# Nanobody recognition of a bacterial tetratricopeptide repeat protein

Target, a bacterial tetratricopeptide repeat protein: MNLETFKASIAADTPPAATSCALQALWYDAKGQWDKAHELAQQEPDPIGAWVHAYLHRVEGDENNAGYWYKRADKPHSKAELSAEWDEISSALLAGD

Starting nanobody, numbered sequentially along the chain: QVQLVESGGGLVQAGGSLRLSCAVSGRTFRLYLFGWFRQAPGKEREFVATIIGRPEITLYADSVKGRFTISRDTAKNMVFLQMNSLKIEDTALYYCAVGLGSGGGKLDAEEEYDYWGQGTQVTVSS

Predicted starting complex, target first:
Amino acid sequence: MNLETFKASIAADTPPAATSCALQALWYDAKGQWDKAHELAQQEPDPIGAWVHAYLHRVEGDENNAGYWYKRADKPHSKAELSAEWDEISSALLAGD
Amino acid sequence: QVQLVESGGGLVQAGGSLRLSCAVSGRTFRLYLFGWFRQAPGKEREFVATIIGRPEITLYADSVKGRFTISRDTAKNMVFLQMNSLKIEDTALYYCAVGLGSGGGKLDAEEEYDYWGQGTQVTVSS
Repeated sequence: MNLETFKASIAADTPPAATSCALQALWYDAKGQWDKAHELAQQEPDPIGAWVHAYLHRVEGDENNAGYWYKRADKPHSKAELSAEWDEISSALLAGD
Repeated sequence: QVQLVESGGGLVQAGGSLRLSCAVSGRTFRLYLFGWFRQAPGKEREFVATIIGRPEITLYADSVKGRFTISRDTAKNMVFLQMNSLKIEDTALYYCAVGLGSGGGKLDAEEEYDYWGQGTQVTVSS
């Protein structure tokens, strides 16, 4: 599945079949369901889970906590627009890298 | 409580342009859908455009695709509708609407939008 197809799936009621907890977390964040997204990010192993976790704390405006999770993910603390970071993480996870 | 105030409506000649603005205020956390609807006299209110702020995803009604552009200024809590190549058929009361992501419905359905403005009139003349 590519990024365009994943984005189009946000119109549906449920996330696409055979997506990871990390991808589902990003999907639920896009639906405005932050608590569900956070729960799913916690189920994903680090470093991927930590990366999504860091992003979700940026969404809620907790930059200190986000910094902790970026460090665990071995990622720089993003200053990108939230939509740009959503794209970046989703693209990386969809590519399997 | 969320409040929406539209502005930028007016009278314009066919082929002209207008930019509508919507100021969103109040408890805006977790708003995810930001849209425009319109209602012409004697007609049902119809979907025009919507934007999801993250990821940035836009959806347009077929009748406005290629002519209208929806955008957001997230820092200022503003939603915009740039309307180009206006036609007489675009004459309507234009409503800003926002949604909390409560449903599994279609993004162009009124039921997905929880808060509505009072509307701004756009009149296109020949």

All structures and changes in binding described here were predicted by computation, and none was measured.

## I57S/L107Q

In the starting binder, Ile57 of CDR2 rested against target Lys7 and Ile10, and Leu107 of CDR3 against target Ala11. Making both polar was predicted to diminish binding. The variant could not be placed reliably on the target, perhaps because serine and glutamine cover this largely nonpolar helical surface poorly. The starting design remained the parent sequence.

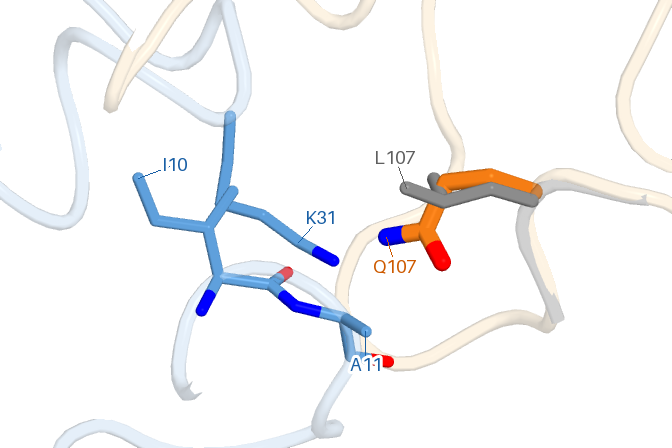
L107Q near target Ile10, Ala11 and Lys31, laid onto the earlier pose, with the old side chain gray, the new one orange and target residues blue. The close-ups each come from a single predicted structure, whose polar contacts are dashed; only those that persist from model to model count as bonds in the text.

## P55W

Binder Pro55, in CDR2, nestled among target Lys7, Ile10, Ala30 and Trp86. Tryptophan here underperformed in silico and gave no dependable binding pose. Its large indole may not fit the space, and the loop also lost proline's backbone constraint.

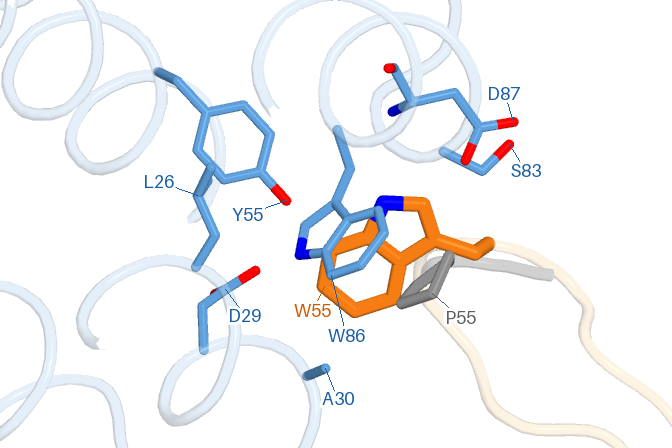
P55W laid onto the earlier pose, near target Asp29, Ala30, Tyr55 and Trp86.

## R54L/G101N

Binder Arg54, in CDR2, formed a salt bridge with target Asp29, hydrogen-bonded to Tyr55 and lay against Val59, Leu82 and Ser83. Gly101, in CDR3, only grazed target Lys31 and Gln33. The double variant came out behind in the prediction, with its placement uncertain. Leucine cannot make arginine's polar bonds, a plausible cause, although Asn101 may have contributed.

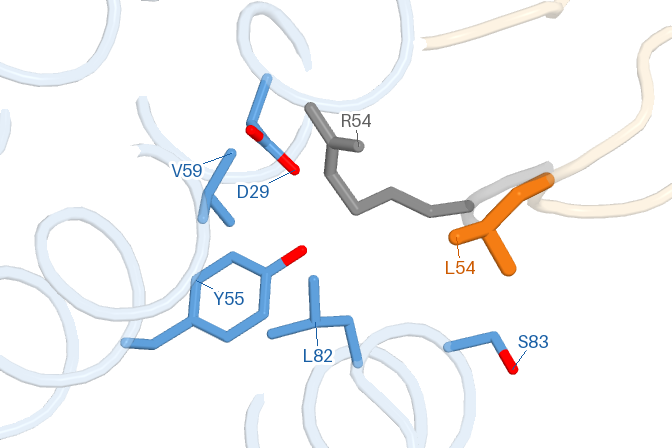
R54L with target Asp29, Tyr55, Val59, Leu82 and Ser83.

## R30W/R54W

This variant put tryptophan in place of binder Arg30, a CDR1 residue touching target Trp34, and of Arg54, the partner of target Asp29. Binding was predicted to diminish, and no clear pose emerged. Tryptophan offers ample surface but no positive charge for Asp29. Neither change was tested alone.

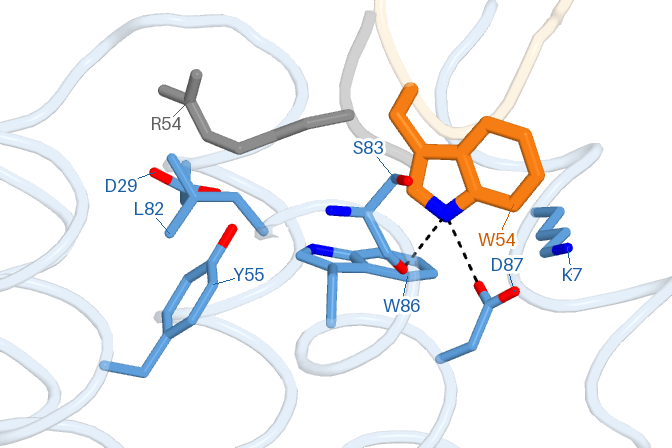
R54W with target Asp29, Tyr55, Leu82 and Trp86.

## P55W/E56W

Tryptophan again replaced binder Pro55 beside target Ile10 and Trp86, and also Glu56, which brushed target Ser83. The pair underperformed in silico and had no settled orientation. P55W had already been unfavorable alone, so little could be learned about position 56.

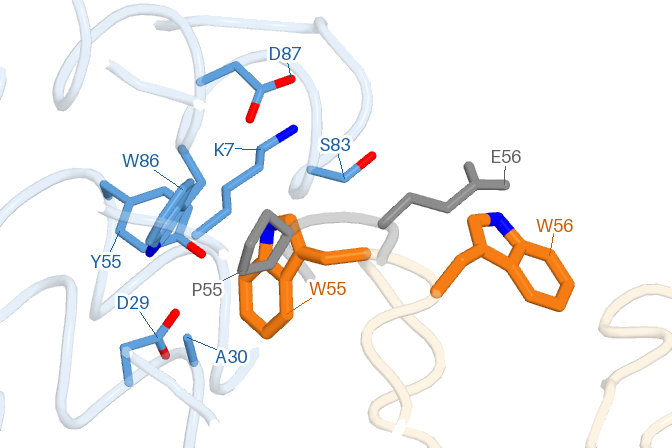
P55W/E56W near target Lys7, Asp29, Ser83 and Trp86.

## P55S

Small, polar serine replaced binder Pro55, whose ring met target Lys7, Ile10, Ala30 and Trp86. It came out behind in the prediction, without a trustworthy pose. Excess bulk therefore seemed insufficient to explain this position's sensitivity, since serine instead gives up nonpolar surface and rigidity.

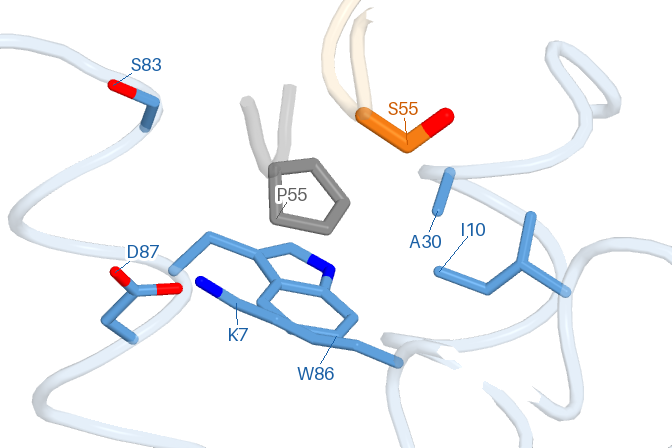
P55S with target Lys7, Ile10, Ala30 and Trp86.

## R30Y

Binder Arg30, which leaned on target Trp34, became tyrosine. Predicted binding was essentially unchanged. Tyr30 made no persistent contact with the target, suggesting that the Trp34 contact was dispensable. The parent sequence kept its arginine.

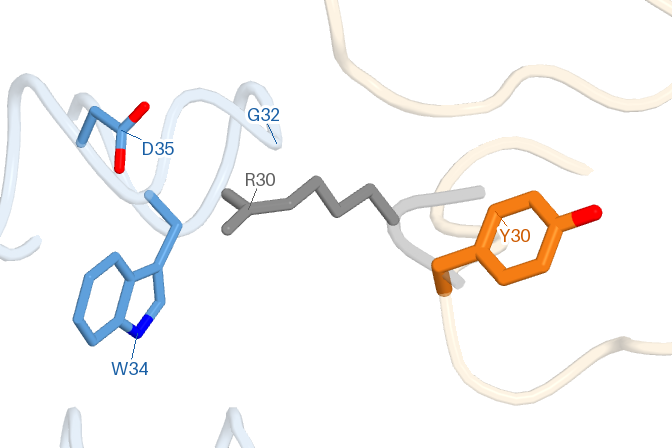
R30Y near target Gly32, Trp34 and Asp35.

## P55A

Alanine offered a small nonpolar substitute for binder Pro55 against target Lys7, Ile10, Ala30 and Trp86. The change was predicted to diminish binding, and the complex could not be modelled with confidence. Being small and nonpolar was apparently not enough, which pointed to the ring's shape or its restraint of the backbone.

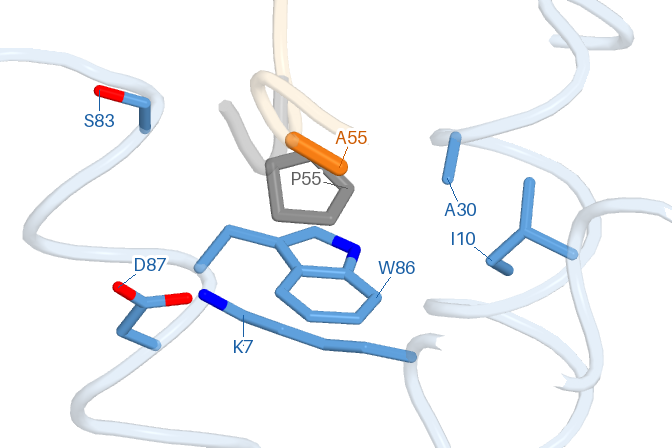
P55A with target Lys7, Ile10, Ala30 and Trp86.

## P55N

Asparagine, common in turns, took the place of binder Pro55 next to target Ile10, Ala30 and Trp86. This variant underperformed in silico, and its binding mode was unresolved. A flexible, polar residue probably reproduced neither the fit nor the stiffness of proline.

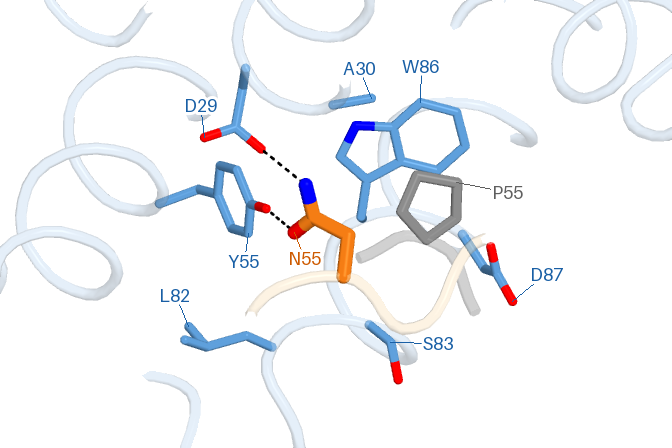
P55N near target Asp29, Ala30, Tyr55 and Trp86.

## G101Q

Binder Gly101, in light contact with target Lys31 and Gln33, became glutamine. The variant came out about level in the prediction. Gln101 rested on target Gly32, and binder Ser102 gained a hydrogen bond between its backbone and that of target Lys31, while binder Tyr32 lost touch with target Ala30. These shifts may have cancelled, and the change was not kept.

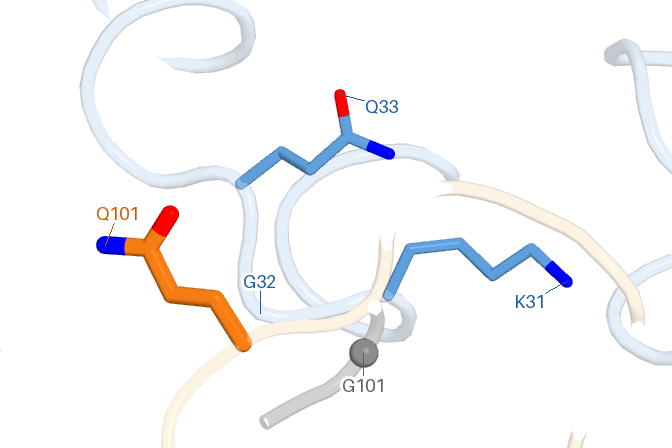
G101Q with target Lys31, Gly32 and Gln33.

## G101R

Arginine was next placed at binder Gly101, on the fringe of target Lys31 and Gln33. It came out behind in the prediction and yielded no reliable pose. Because glutamine had been tolerated, arginine's extra length or its charge near Lys31 was a likelier cause than the loss of glycine.

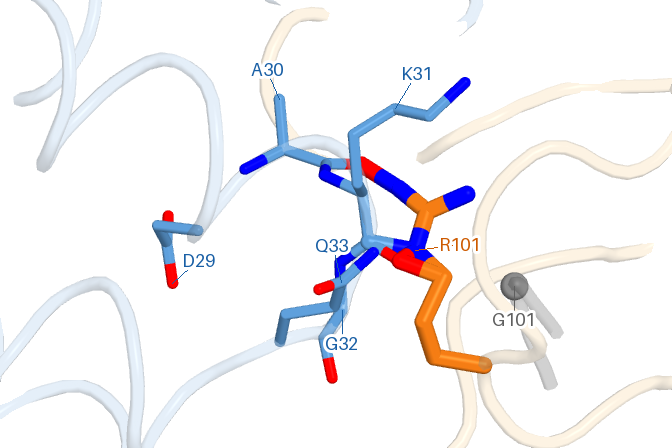
G101R near target Asp29, Ala30, Lys31, Gly32 and Gln33.

## Y32K/G103R

Binder Tyr32, in CDR1, lay over target Ala30, Lys31 and Gly32, while Gly103, in CDR3, skimmed target Lys31. Replacing them with lysine and arginine was predicted to boost binding greatly, and this variant became the parent sequence.

Lys32 kept the tyrosine's contacts and added hydrogen bonds to the backbone of target Asp29 and Ala30. These residues lie at the end of a helix, where exposed carbonyl oxygens generally welcome a positively charged donor. Arg103 only grazed target Gln33. Elsewhere, binder Leu59 reached target Ala11, binder Lys106 reached target Ala12 and Asp13, and binder Arg30 left target Trp34. Lys32 offered the more visible explanation, but the gain could be credited only to the pair.

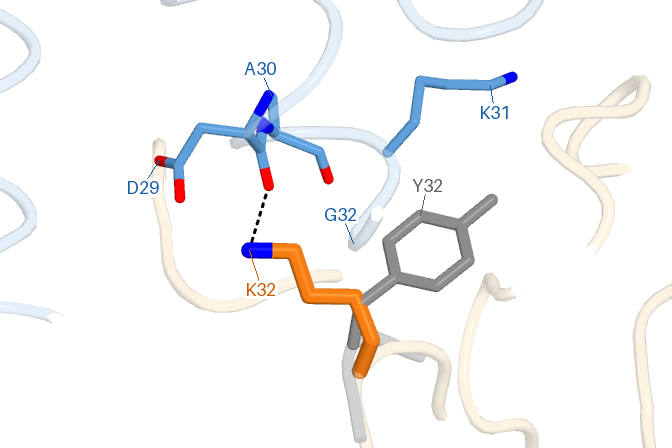
Y32K with target Asp29, Ala30, Lys31 and Gly32.

## P55I/K106A

In the new parent sequence, Pro55 still met target Lys7, Ile10, Ala30 and Trp86, and Lys106 of CDR3 lay along target Ala12 and Asp13. Changing them to isoleucine and alanine left the variant far behind in the prediction, with no credible pose. Isoleucine lacks the proline ring, and alanine lacks lysine's reach and its charge near Asp13. Either loss could have mattered.

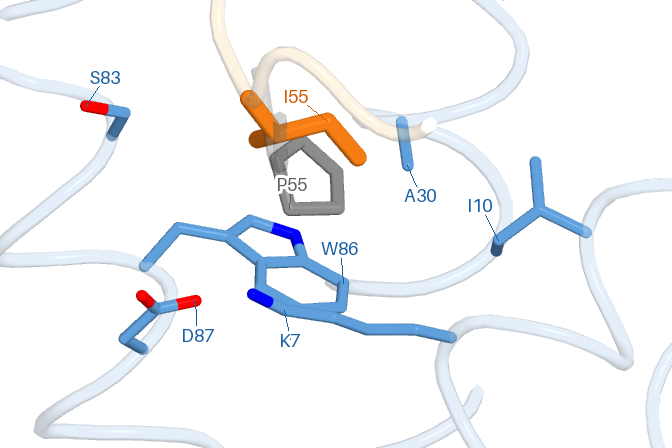
P55I with target Lys7, Ile10, Ala30 and Trp86.

## R54M/G104K

Methionine replaced binder Arg54, which bonded to target Asp29 and Tyr55, and lysine replaced Gly104, a CDR3 residue loosely touching target Ala12, Asp13, Lys31 and Gln33. The variant underperformed badly in silico and could not be positioned with certainty. Methionine mimics arginine's long stem but cannot form the salt bridge. Lys104 might also have crowded the interface or altered the glycine-rich loop.

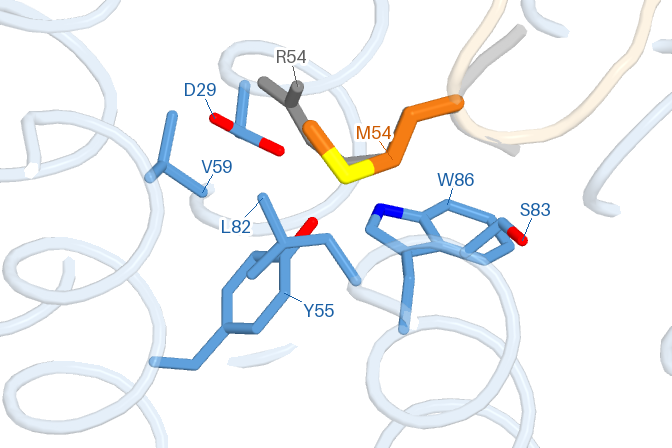
R54M with target Asp29, Tyr55, Val59, Leu82 and Ser83.

## I57L

Binder Ile57, against target Lys7 and Ile10, was exchanged for its isomer leucine. This was predicted to diminish binding sharply. Leu57 kept those contacts and added target Ala8, and binder Ile52 reached target Ile10. However, binder Leu59 lost target Ala11 and binder Lys106 lost target Ala12. The different branching may have shifted the neighboring loops, although the contacts hardly explain so large an effect.

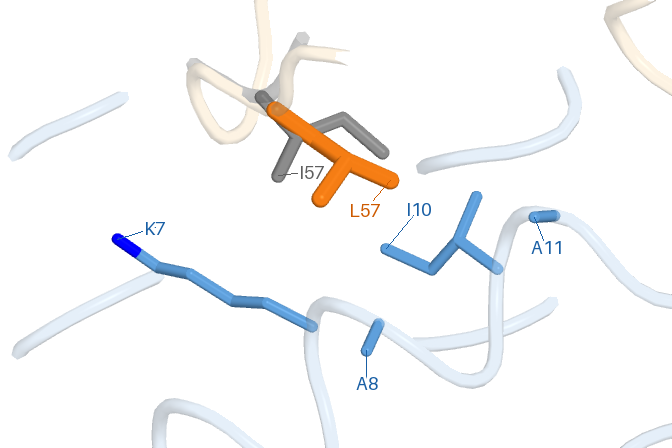
I57L with target Lys7, Ala8, Ile10 and Ala11.

## L33R/I57L

The same change to binder Ile57, beside target Lys7 and Ile10, was combined with arginine at Leu33, a CDR1 residue with no lasting target contact. Together they outperformed the parent sequence in silico, and both were carried forward.

Arg33 hydrogen-bonded to the backbone of target Lys31, despite lying near that residue's positive charge. Leu57 touched target Lys7 and Ile10, and the Leu59 and Lys106 contacts survived this time, while binder Lys32 lost its bond to target Asp29. Since I57L alone had been strongly unfavorable, Arg33 appeared responsible for the recovery, perhaps by securing the binder at the helix end. It was not tested alongside Ile57.

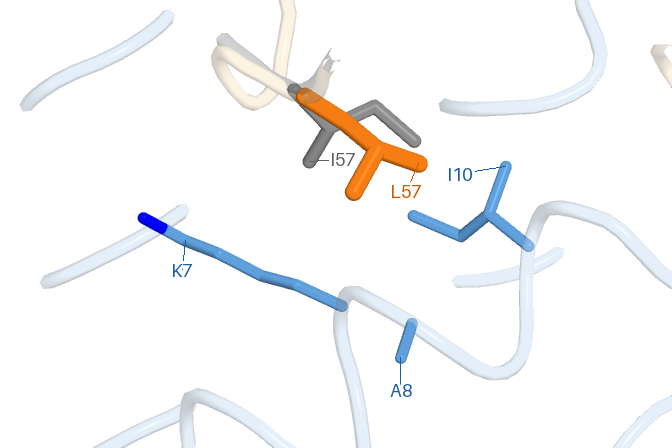
I57L in the L33R/I57L variant, with target Lys7, Ala8 and Ile10.

## G53D

Binder Gly53, just before Arg54 in CDR2, made only glancing contact with target Ser83. Aspartate here came out ahead in the prediction and was retained. Its contact with Ser83 was equally faint, so direct interactions did not explain the gain. An effect on the loop's shape or the binder's charge is possible.

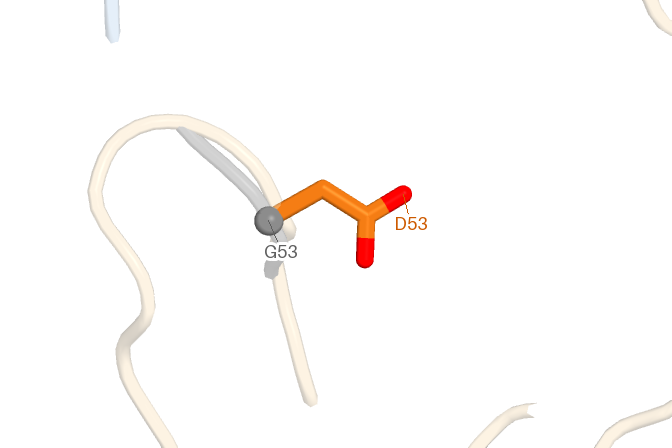
G53D, with no target residue close enough to be drawn.

## The resulting design

The best design overall carried Y32K/L33R/G53D/I57L/G103R. It came out far ahead of the starting nanobody in the prediction, with a confidently modelled interface.

Final sequence: QVQLVESGGGLVQAGGSLRLSCAVSGRTFRLKRFGWFRQAPGKEREFVATIIDRPELTLYADSVKGRFTISRDTAKNMVFLQMNSLKIEDTALYYCAVGLGSRGGKLDAEEEYDYWGQGTQVTVSS

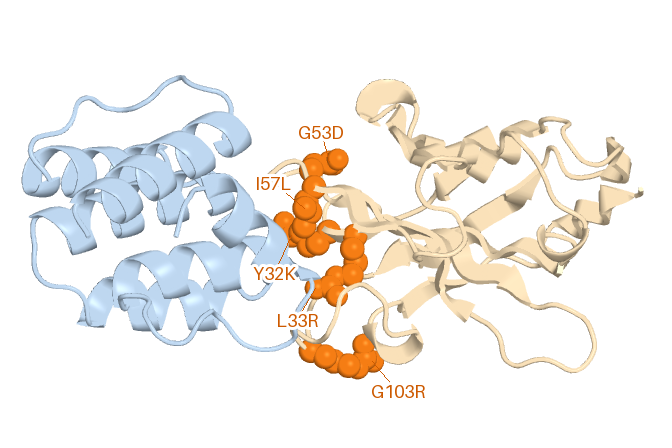
The final complex, with the target pale blue, the binder pale orange and the side chains that differ from the start as orange spheres.

## What this target wants from a binder

The predictions favor keeping binder Arg54 and Pro55 at the heart of the interface. Arginine supplies a charge for target Asp29, a hydrogen bond for Tyr55 and a long side chain to lie against Val59, Leu82 and Ser83. Every variant lacking it fell behind, although each carried a second change. Proline fits among target Lys7, Ile10, Ala30 and Trp86, and larger, smaller and polar substitutes were all disfavored.

Along target Lys7, Ile10 and Ala11, the models favor nonpolar side chains at binder positions 57, 59 and 107, with Lys106 extending to target Ala12 and Asp13. Shape and context matter here, as Leu57 was favorable only in company with Arg33.

Around target Lys31, the predictions favor long, basic residues in CDR1: Lys32, introduced with Arg103, and Arg33. In the final model, Lys32 simply rested on target Gly32, while Arg33 bonded to the backbone of target Lys31. The backbones of binder Ser102, Gly105 and Leu107 added hydrogen bonds to target Gln33, Lys31 and Ala11, respectively. Asp53 was also favored, for reasons that remain unclear.

Binder position 30 tolerated tyrosine and position 101 glutamine, without predicted benefit. The predictions argue against replacing Arg54 or Pro55, making positions 57 and 107 polar together, or placing arginine at position 101.